# Reviewing a minibinder against a GtrA family protein

Target, a GtrA family protein from Synechococcus sp. CBW1107: MPWFGFGEIRRFLLGGSLNTIIGSASIAVLQMISNNLLVSNVGGYIIGSISGYAIHSTYTFKTPRSKSTAKNYALIIGISYFVNLGALYSAYAMTGKALLSQAIAMGAYITVSFLLQARFAFPVNLRKSPKP

Starting design, a 94-residue minibinder: MDKAEIVEEIIRRVGRMLLRGGPGPGGNPEVAEELQELFQEMPEAGLILLELIKEIIKELKDEADDDDEEFFEALSEIMDELYESYEEYVEKNQ

Modelled complex:
Amino acid sequence: MPWFGFGEIRRFLLGGSLNTIIGSASIAVLQMISNNLLVSNVGGYIIGSISGYAIHSTYTFKTPRSKSTAKNYALIIGISYFVNLGALYSAYAMTGKALLSQAIAMGAYITVSFLLQARFAFPVNLRKSPKP
Amino acid sequence: MDKAEIVEEIIRRVGRMLLRGGPGPGGNPEVAEELQELFQEMPEAGLILLELIKEIIKELKDEADDDDEEFFEALSEIMDELYESYEEYVEKNQ
Repeated sequence: MPWFGFGEIRRFLLGGSLNTIIGSASIAVLQMISNNLLVSNVGGYIIGSISGYAIHSTYTFKTPRSKSTAKNYALIIGISYFVNLGALYSAYAMTGKALLSQAIAMGAYITVSFLLQARFAFPVNLRKSPKP
Repeated sequence: MDKAEIVEEIIRRVGRMLLRGGPGPGGNPEVAEELQELFQEMPEAGLILLELIKEIIKELKDEADDDDEEFFEALSEIMDELYESYEEYVEKNQ
């Protein structure tokens, strides 16, 4: 039984891009207003986490919200963050090329984040069917 | 510079940068740095981008079921506050 199709992949990439823009714009504005790296980064993380959960639950996977989906989403994002760091560090240790390592880490993050969300945060059995 | 040209500049800077950084819930630091530089050069770009984000969130809210409405309303309120704070910043620093 497939946990995802082309629709989820396409919506994940589009929704993920939107969320990156939301989080990055928030960081930029908060940094300009506060001139404080902690405020801007914490604020961007909070806003991006809220918007990411909203976008992926409603648009990407079309799954009802619950405390369980929110908790699993937060755990998956945390896991995916460490996957990103691990892939970055390992690729740089193996190649010595910073830009290549960043590309590999981004691919690992996107892949792991999507698969874990599709399987565990927003599983296919909870997704809403298009209403008639 | 009209709105369409500003949007094209945003897409040019952001689209290029999306391939270089990992997307995460806190945004992409390289994208954020580029946007901050753009907003310093052209403060209107920040207002337009935030307005576009608010419009997209509104469309997502309109597609959401009643159960999801509260969550999108909270996100909309956060973005409204961010927009107003930025607008005030721009007015003070013109």

The site was largely helical and hydrophobic. The binder's second helix lay along target Ser24 to Met32, while its fourth ran from target Ala54 and Thr58 to Val29 and Ile33. Nearby, an acidic binder loop met target Arg65 and Lys128. All structures and binding changes here came from computational predictions, not measurements.

## Phe39→His

The Phe39→His substitution was predicted to reduce affinity sharply. In the second helix, phenylalanine had covered target Ala28, Val29 and Met32; with histidine, the complex could not be modelled reliably. A smaller, polar ring probably suited this greasy patch poorly.

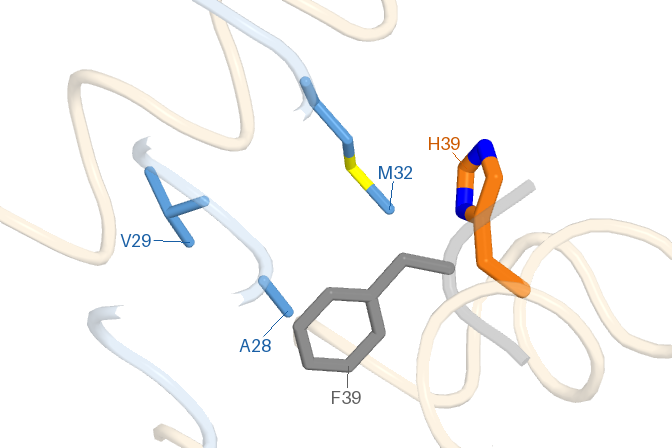
Phe39→His beside target Ala28, Val29 and Met32, with the old side chain gray, the new one orange and target residues blue. In every panel, a dashed line is a polar contact in that particular model; the discussion ignores those that don't recur across predictions.

## Tyr89→Gln

Against the best design so far, the Tyr89→Gln variant lost on predicted affinity. Tyrosine, late in the fourth helix, had rested against target Met32 and Ile33. Glutamine reached only Ile33, which binder Ser85 now also touched. The ring's broad cover of Met32 was probably missed.

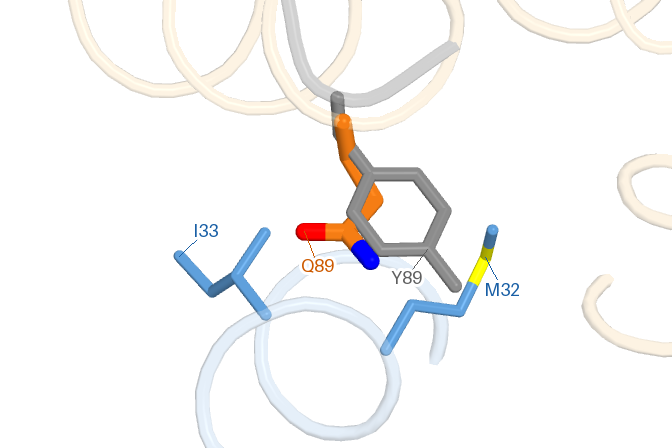
Tyr89→Gln with target Met32 and Ile33.

## Leu35→Gln, Gln36→Phe and Asp65→Glu

With Leu35→Gln, Gln36→Phe and Asp65→Glu, the modelled hold on the target was far looser. No dependable arrangement emerged. Leu35 had lain against target Ser24 and Ala25, Gln36 against target Ala28, Gln31 and Met32, and Asp65 had paired with target Lys128. Burying an amide at position 35 or crowding position 36 could have been costly, but neither was tested alone.

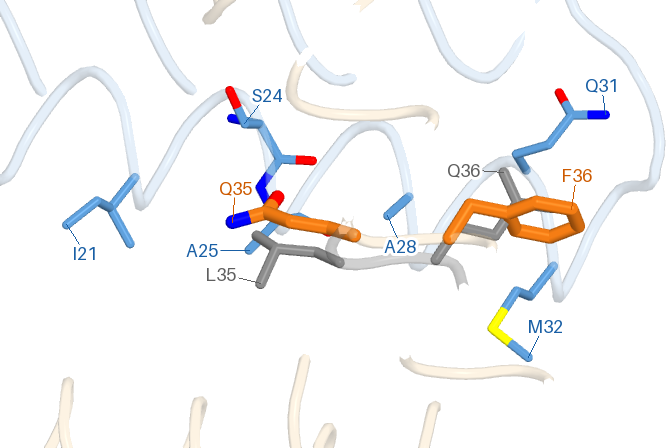
Leu35→Gln and Gln36→Phe near target Ser24, Ala25, Ala28, Gln31 and Met32.

## Leu82→Gln

Predicted binding under Leu82→Gln was preserved. This fourth-helix leucine had touched target Ser26, Val29 and Leu30. Glutamine kept only Ser26 but formed a hydrogen bond with it, perhaps offsetting the lost hydrophobic contact. The mutation was not carried forward.

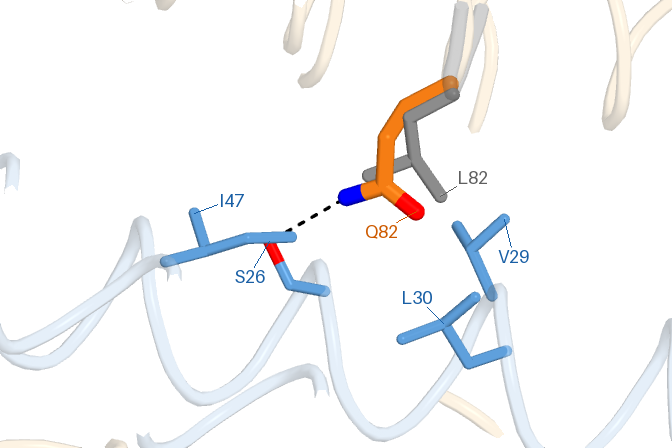
Leu82→Gln with target Ser26, Val29, Leu30 and Ile47.

## Gly24→Phe and Ala32→Ser

Following Gly24→Phe and Ala32→Ser, the complex showed impaired binding in the model. Loop residue 24, previously grazing target Tyr109, made a backbone hydrogen bond to target Thr20. Ser32 kept alanine's contacts with target Ser24 and Ile27 and hydrogen-bonded to the backbone of target Ser24 and Ala28. Binder Leu49 left target Ile21. The new bonds may not have repaid burying a hydroxyl or losing glycine's flexibility.

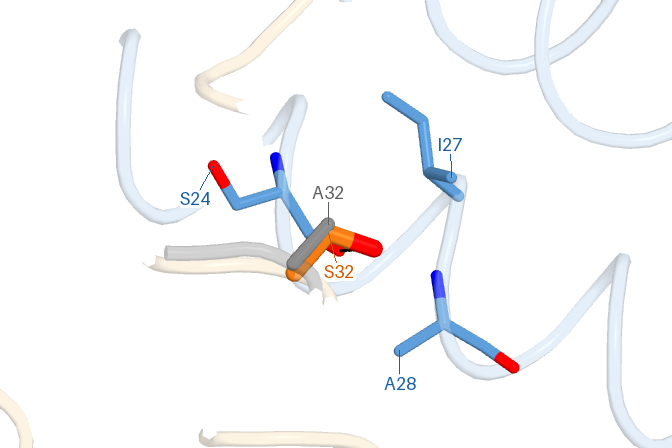
Ala32→Ser with target Ser24, Ile27 and Ala28.

## Leu75→Val

The Leu75→Val substitution lowered predicted affinity. Both side chains met target Ile50 and Ser51, so the contacts did not explain the loss. Valine is shorter and less favorable in helices, and may have fitted the fourth helix less snugly against the target.

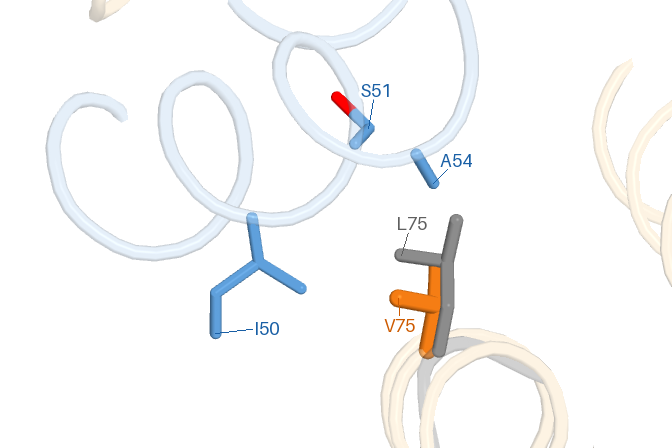
Leu75→Val with target Ile50, Ser51 and Ala54.

## Leu60→Ile and Asp68→Glu

The variant combining Leu60→Ile and Asp68→Glu fell behind the best design so far on computed affinity. In the third helix, isoleucine lost leucine's contact with target Tyr59. In the acidic loop, glutamate kept the salt bridge to target Arg65 but dropped the one to Lys128. Both swaps conserved chemistry while changing reach, and either could have been responsible.

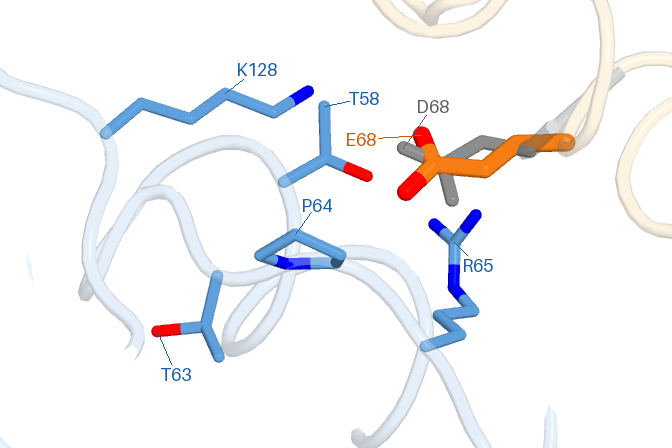
Asp68→Glu near target Thr58, Arg65 and Lys128.

## Gln36→Ile and Phe71→Trp

With Gln36→Ile and Phe71→Trp, the predicted hold was firmer than that of the best design so far. Isoleucine kept glutamine's target partners, Ala28, Gln31 and Met32, and tryptophan kept phenylalanine's, Ile50, Tyr53, Ala54 and Arg65. A nonpolar residue at position 36 plausibly suited its mostly hydrophobic surroundings, though the credit could not be divided. Both mutations were carried forward.

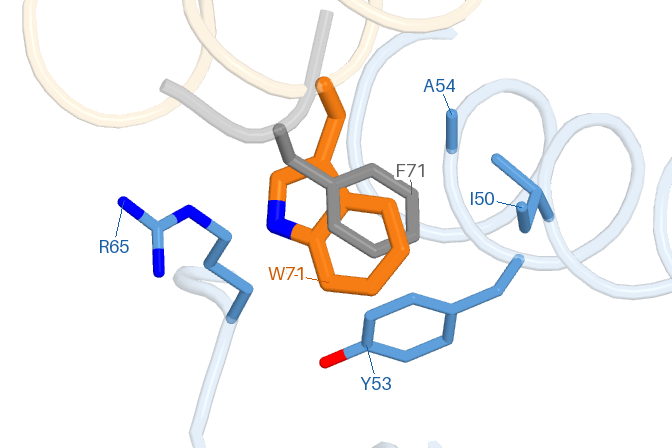
Phe71→Trp with target Ile50, Tyr53, Ala54 and Arg65.

## Leu18→Asp and Ile56→Thr

Under Leu18→Asp and Ile56→Thr, modelled binding was essentially unchanged. Binder Leu18 had only brushed target Thr20, and aspartate found no lasting partner. Threonine retained isoleucine's contact with target Leu18, while binder Leu19 gained target Ala103 and Met106. These positions seemed to tolerate polarity, but neither mutation was kept.

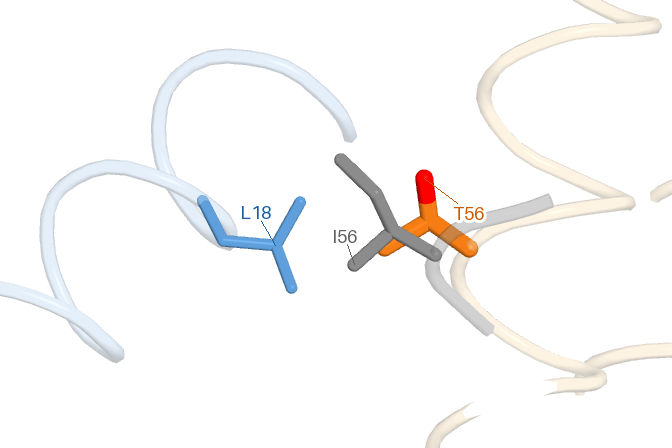
Ile56→Thr beside target Leu18.

## Leu49→Asn, Leu60→Tyr and Glu70→Tyr

Following Leu49→Asn, Leu60→Tyr and Glu70→Tyr, the complex was predicted to bind less well. Position 49 remained in faint contact with target Ile21 and Ala25. Tyr60 skimmed target Tyr59, losing leucine's light touches on target Leu18 and Ile55. Tyr70 gave up glutamate's salt bridge to target Arg65, the clearest change, although not necessarily the cause.

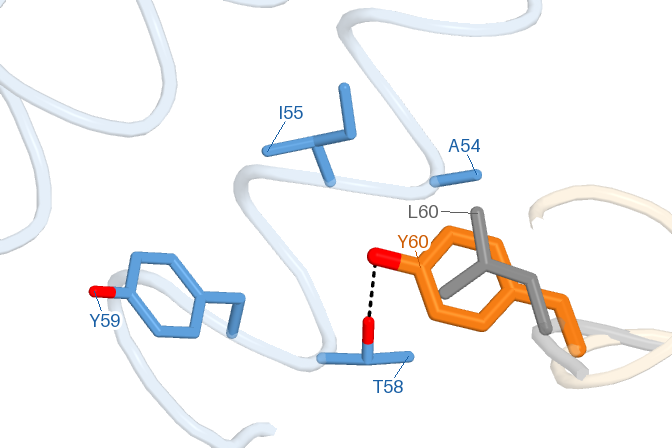
Leu60→Tyr near target Ile55 and Tyr59, with the old binder laid onto the new pose.

## Trp71→Ala

The Trp71→Ala substitution enhanced predicted affinity. Alanine, early in the fourth helix, gave up target Ile50 and Tyr53 while keeping Ala54 and Arg65. Elsewhere, binder Phe39 regained target Val29, Leu49 met target Ala25, and Asp67 formed a salt bridge with target Lys128. Removing the bulky ring may have let the whole binder settle better. Ala71 was carried forward alongside Ile36.

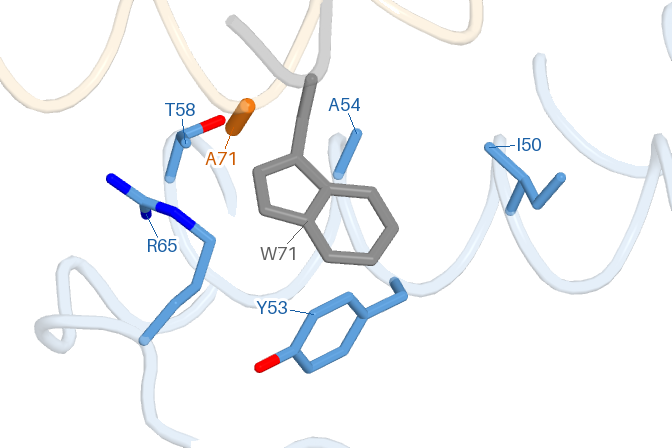
Trp71→Ala with target Ile50, Tyr53, Ala54 and Arg65.

## Arg20→His, Phe39→Tyr and Leu50→Arg

Against the best design so far, the variant with Arg20→His, Phe39→Tyr and Leu50→Arg lost on predicted affinity. His20 only grazed target Leu99, where arginine had rested. Tyr39 kept target Ala28 and Met32, but both it and Arg50 lost target Val29. Although binder Tyr83 moved in on that valine, adding a hydroxyl and a charge beside a hydrophobic patch was a plausible liability.

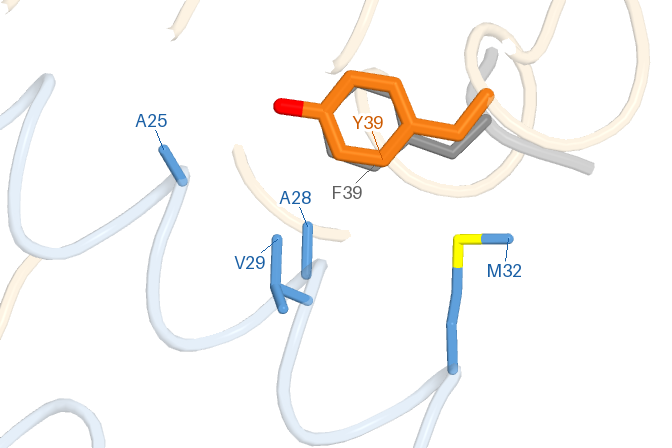
Phe39→Tyr with target Ala25, Ala28, Val29 and Met32.

## Pro25→Ile, Val31→Met and Ile57→Arg

With Pro25→Ile, Val31→Met and Ile57→Arg, the computed hold on the target was firmer. Loop residue Ile25 added target Tyr81 to proline's partners, Tyr45 and Ile77. Met31 kept target Ser24 and extended to Ile21. Arg57 reached target Ile22, presumably through its aliphatic stem, where isoleucine had made no stable contact.

Binder Asp65 and Asp67 lost their salt bridges to target Lys128, suggesting that wider nonpolar coverage mattered more. All three mutations were carried forward, with their separate contributions unknown.

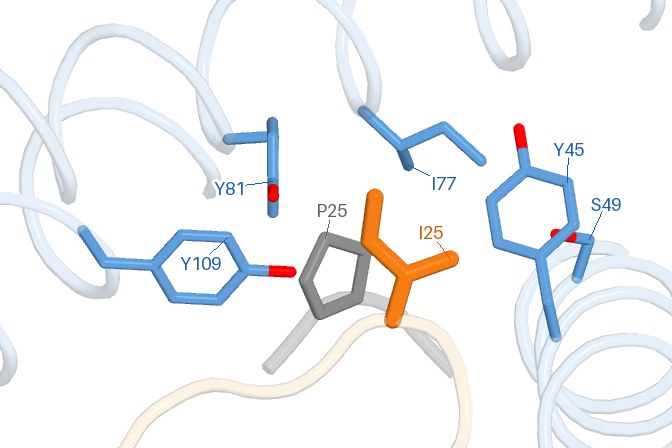
Pro25→Ile near target Tyr45, Ile77 and Tyr81.

## Ala32→Lys, Ile36→Ala and Asp68→Phe

Predicted binding under Ala32→Lys, Ile36→Ala and Asp68→Phe was severely impaired, and the model found no convincing placement. Ala32 had sat against target Ser24 and Ile27, Ile36 against target Ala28 and Gln31, and Asp68 had paired with target Arg65. Lysine in alanine's small space was a likely problem, but the other mutations also removed hydrophobic bulk and a complementary charge.

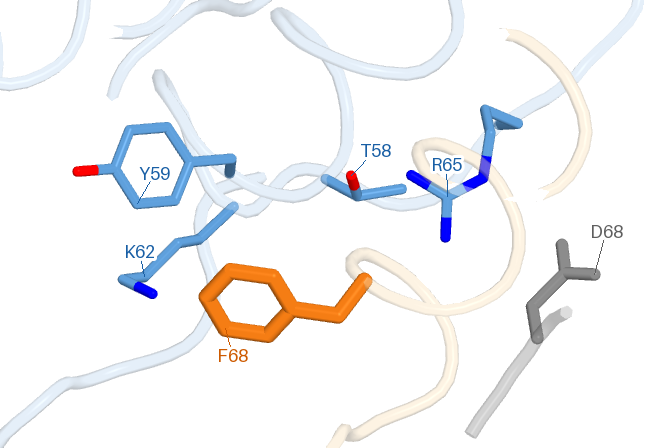
Asp68→Phe near target Thr58, Tyr59, Lys62 and Arg65, with the variant laid onto the earlier design's pose.

## Tyr86→Gln

Following Tyr86→Gln, the complex showed about the same predicted binding. Tyrosine had spanned target Val29, Met32 and Ile33, whereas glutamine retained only Val29. Binder Ile36 picked up target Met32, and Ile25 made a backbone hydrogen bond to target Asn19, which may have compensated. The best design so far kept its tyrosine.

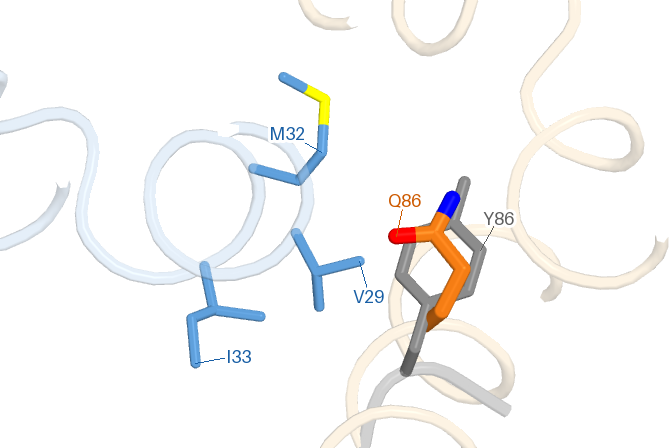
Tyr86→Gln with target Val29, Met32 and Ile33.

## Ala32→Thr and Leu60→Ser

Together, Ala32→Thr and Leu60→Ser reduced predicted affinity. Threonine stayed against target Ile27 and hydrogen-bonded to target Ser24, while serine lost leucine's contacts with target Leu18 and Tyr59. As with Ser32 earlier, a new hydrogen bond came without a net benefit, though the uncovered hydrophobic surface near position 60 could equally explain the result.

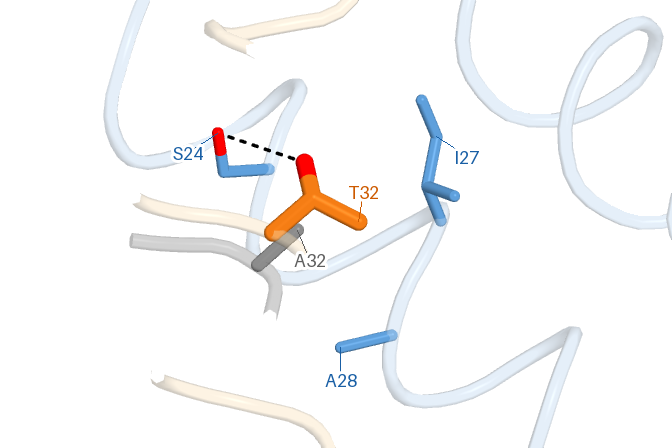
Ala32→Thr with target Ser24, Ile27 and Ala28.

## Leu75→Asn

The Leu75→Asn variant trailed the best design so far on modelled affinity. Asparagine still touched target Ser51, but binder Ala64 lost target Thr58 and Tyr59 as the adjoining loop changed partners. Asparagine and valine differ in polarity, yet both are smaller and poorer helix formers than leucine, suggesting that this position needed leucine's reach or helical preference.

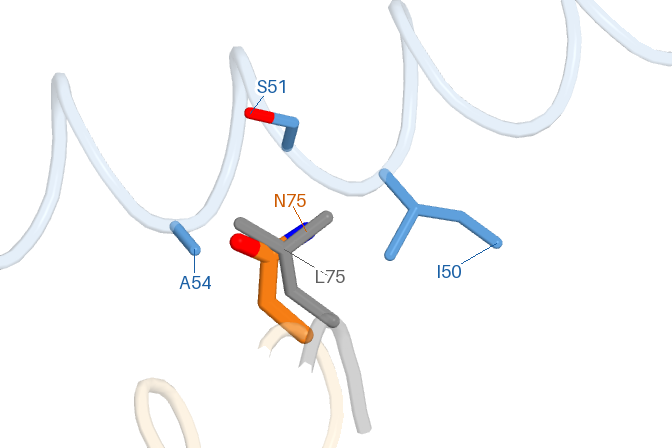
Leu75→Asn with target Ile50, Ser51 and Ala54.

## Gln40→Phe, Ala71→Thr and Phe72→Tyr

Judged against the best design so far, the predicted hold with Gln40→Phe, Ala71→Thr and Phe72→Tyr was looser. Position 40 still met target Met32. Thr71 kept target Ala54, added Thr58 and hydrogen-bonded to Arg65. Tyr72 hydrogen-bonded to target Thr58 but lost phenylalanine's contacts with Ala54 and Ile55. Trading nonpolar fit for polar bonds may have been unfavorable here.

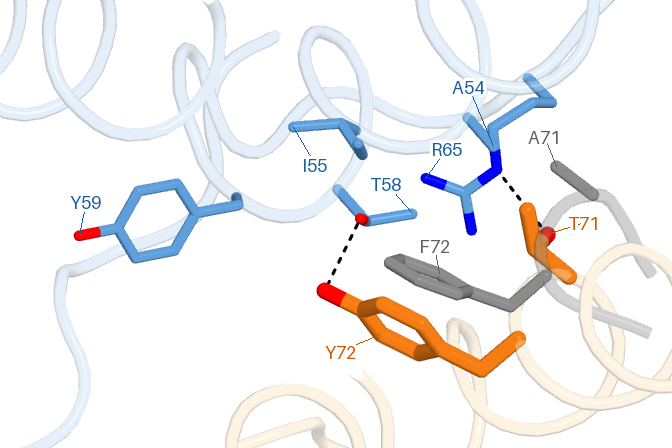
Ala71→Thr and Phe72→Tyr near target Ala54, Ile55, Thr58 and Arg65.

## Leu35→Asn, Ile53→Met and Ser85→Ile

Under Leu35→Asn, Ile53→Met and Ser85→Ile, predicted binding was heavily impaired, with no trustworthy model of the complex. Leu35 had covered target Ser24 and Ala25, Ile53 had covered target Ile21 and Ile22, and Ser85 had just reached target Ile33. Both variants with an amide at position 35 fared this way, which implicated that change without isolating it.

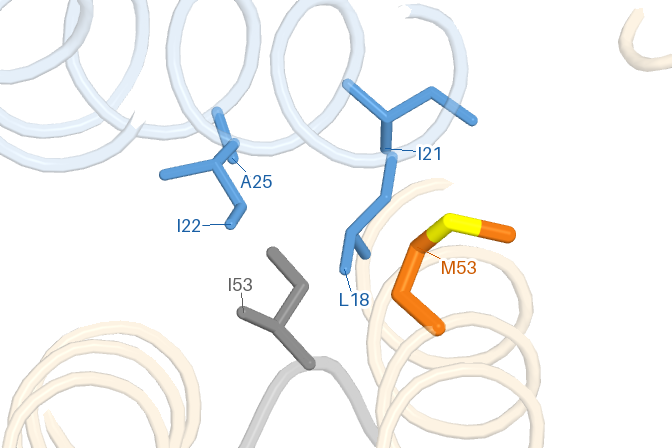
Ile53→Met with target Leu18, Ile21, Ile22 and Ala25.

## The resulting design

The best design overall carried Pro25→Ile, Val31→Met, Gln36→Ile, Ile57→Arg and Phe71→Ala, the last by way of tryptophan. It was predicted to bind far better than the start, with a confidently modelled interface.

Final sequence: MDKAEIVEEIIRRVGRMLLRGGPGIGGNPEMAEELIELFQEMPEAGLILLELIKEIRKELKDEADDDDEEAFEALSEIMDELYESYEEYVEKNQ

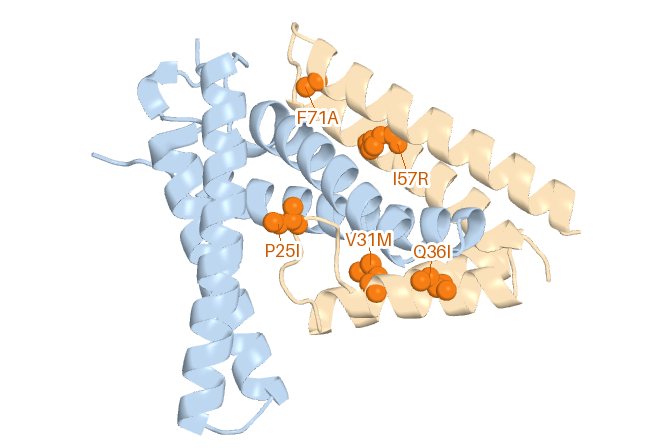
The final complex, with the target pale blue, the binder pale orange and side chains that differ from the start as orange spheres.

## What this target wants from a binder

The predictions favored nonpolar cover of the target helix from Ile21 to Ile33. Single mutations supported binder Phe39 over target Ala28, Val29 and Met32, and Tyr89 over target Met32 and Ile33. Combined mutations pointed less directly to a small alanine at binder position 32, leucine at 35 and isoleucine at 36. Binder Ile25, Met31 and Arg57 were favored as a group, reaching target Tyr81, Ile21 and Ile22 respectively.

Along target Ser51 to Tyr59, the predictions favored binder Leu75 over valine or asparagine, and Ala71 over tryptophan. Binder Phe72, Leu60 and an acidic loop facing target Arg65 also appeared worth keeping, though none was tested alone. Salt bridges to target Lys128 seemed dispensable, and binder positions 82 and 86 each accepted glutamine.

The changes to avoid, on these predictions, were polar side chains at binder positions 32, 35 and 39, tryptophan's bulk at 71 and shorter residues at 75. No variant that gained side-chain hydrogen bonds improved predicted binding; close hydrophobic fit was the better guide.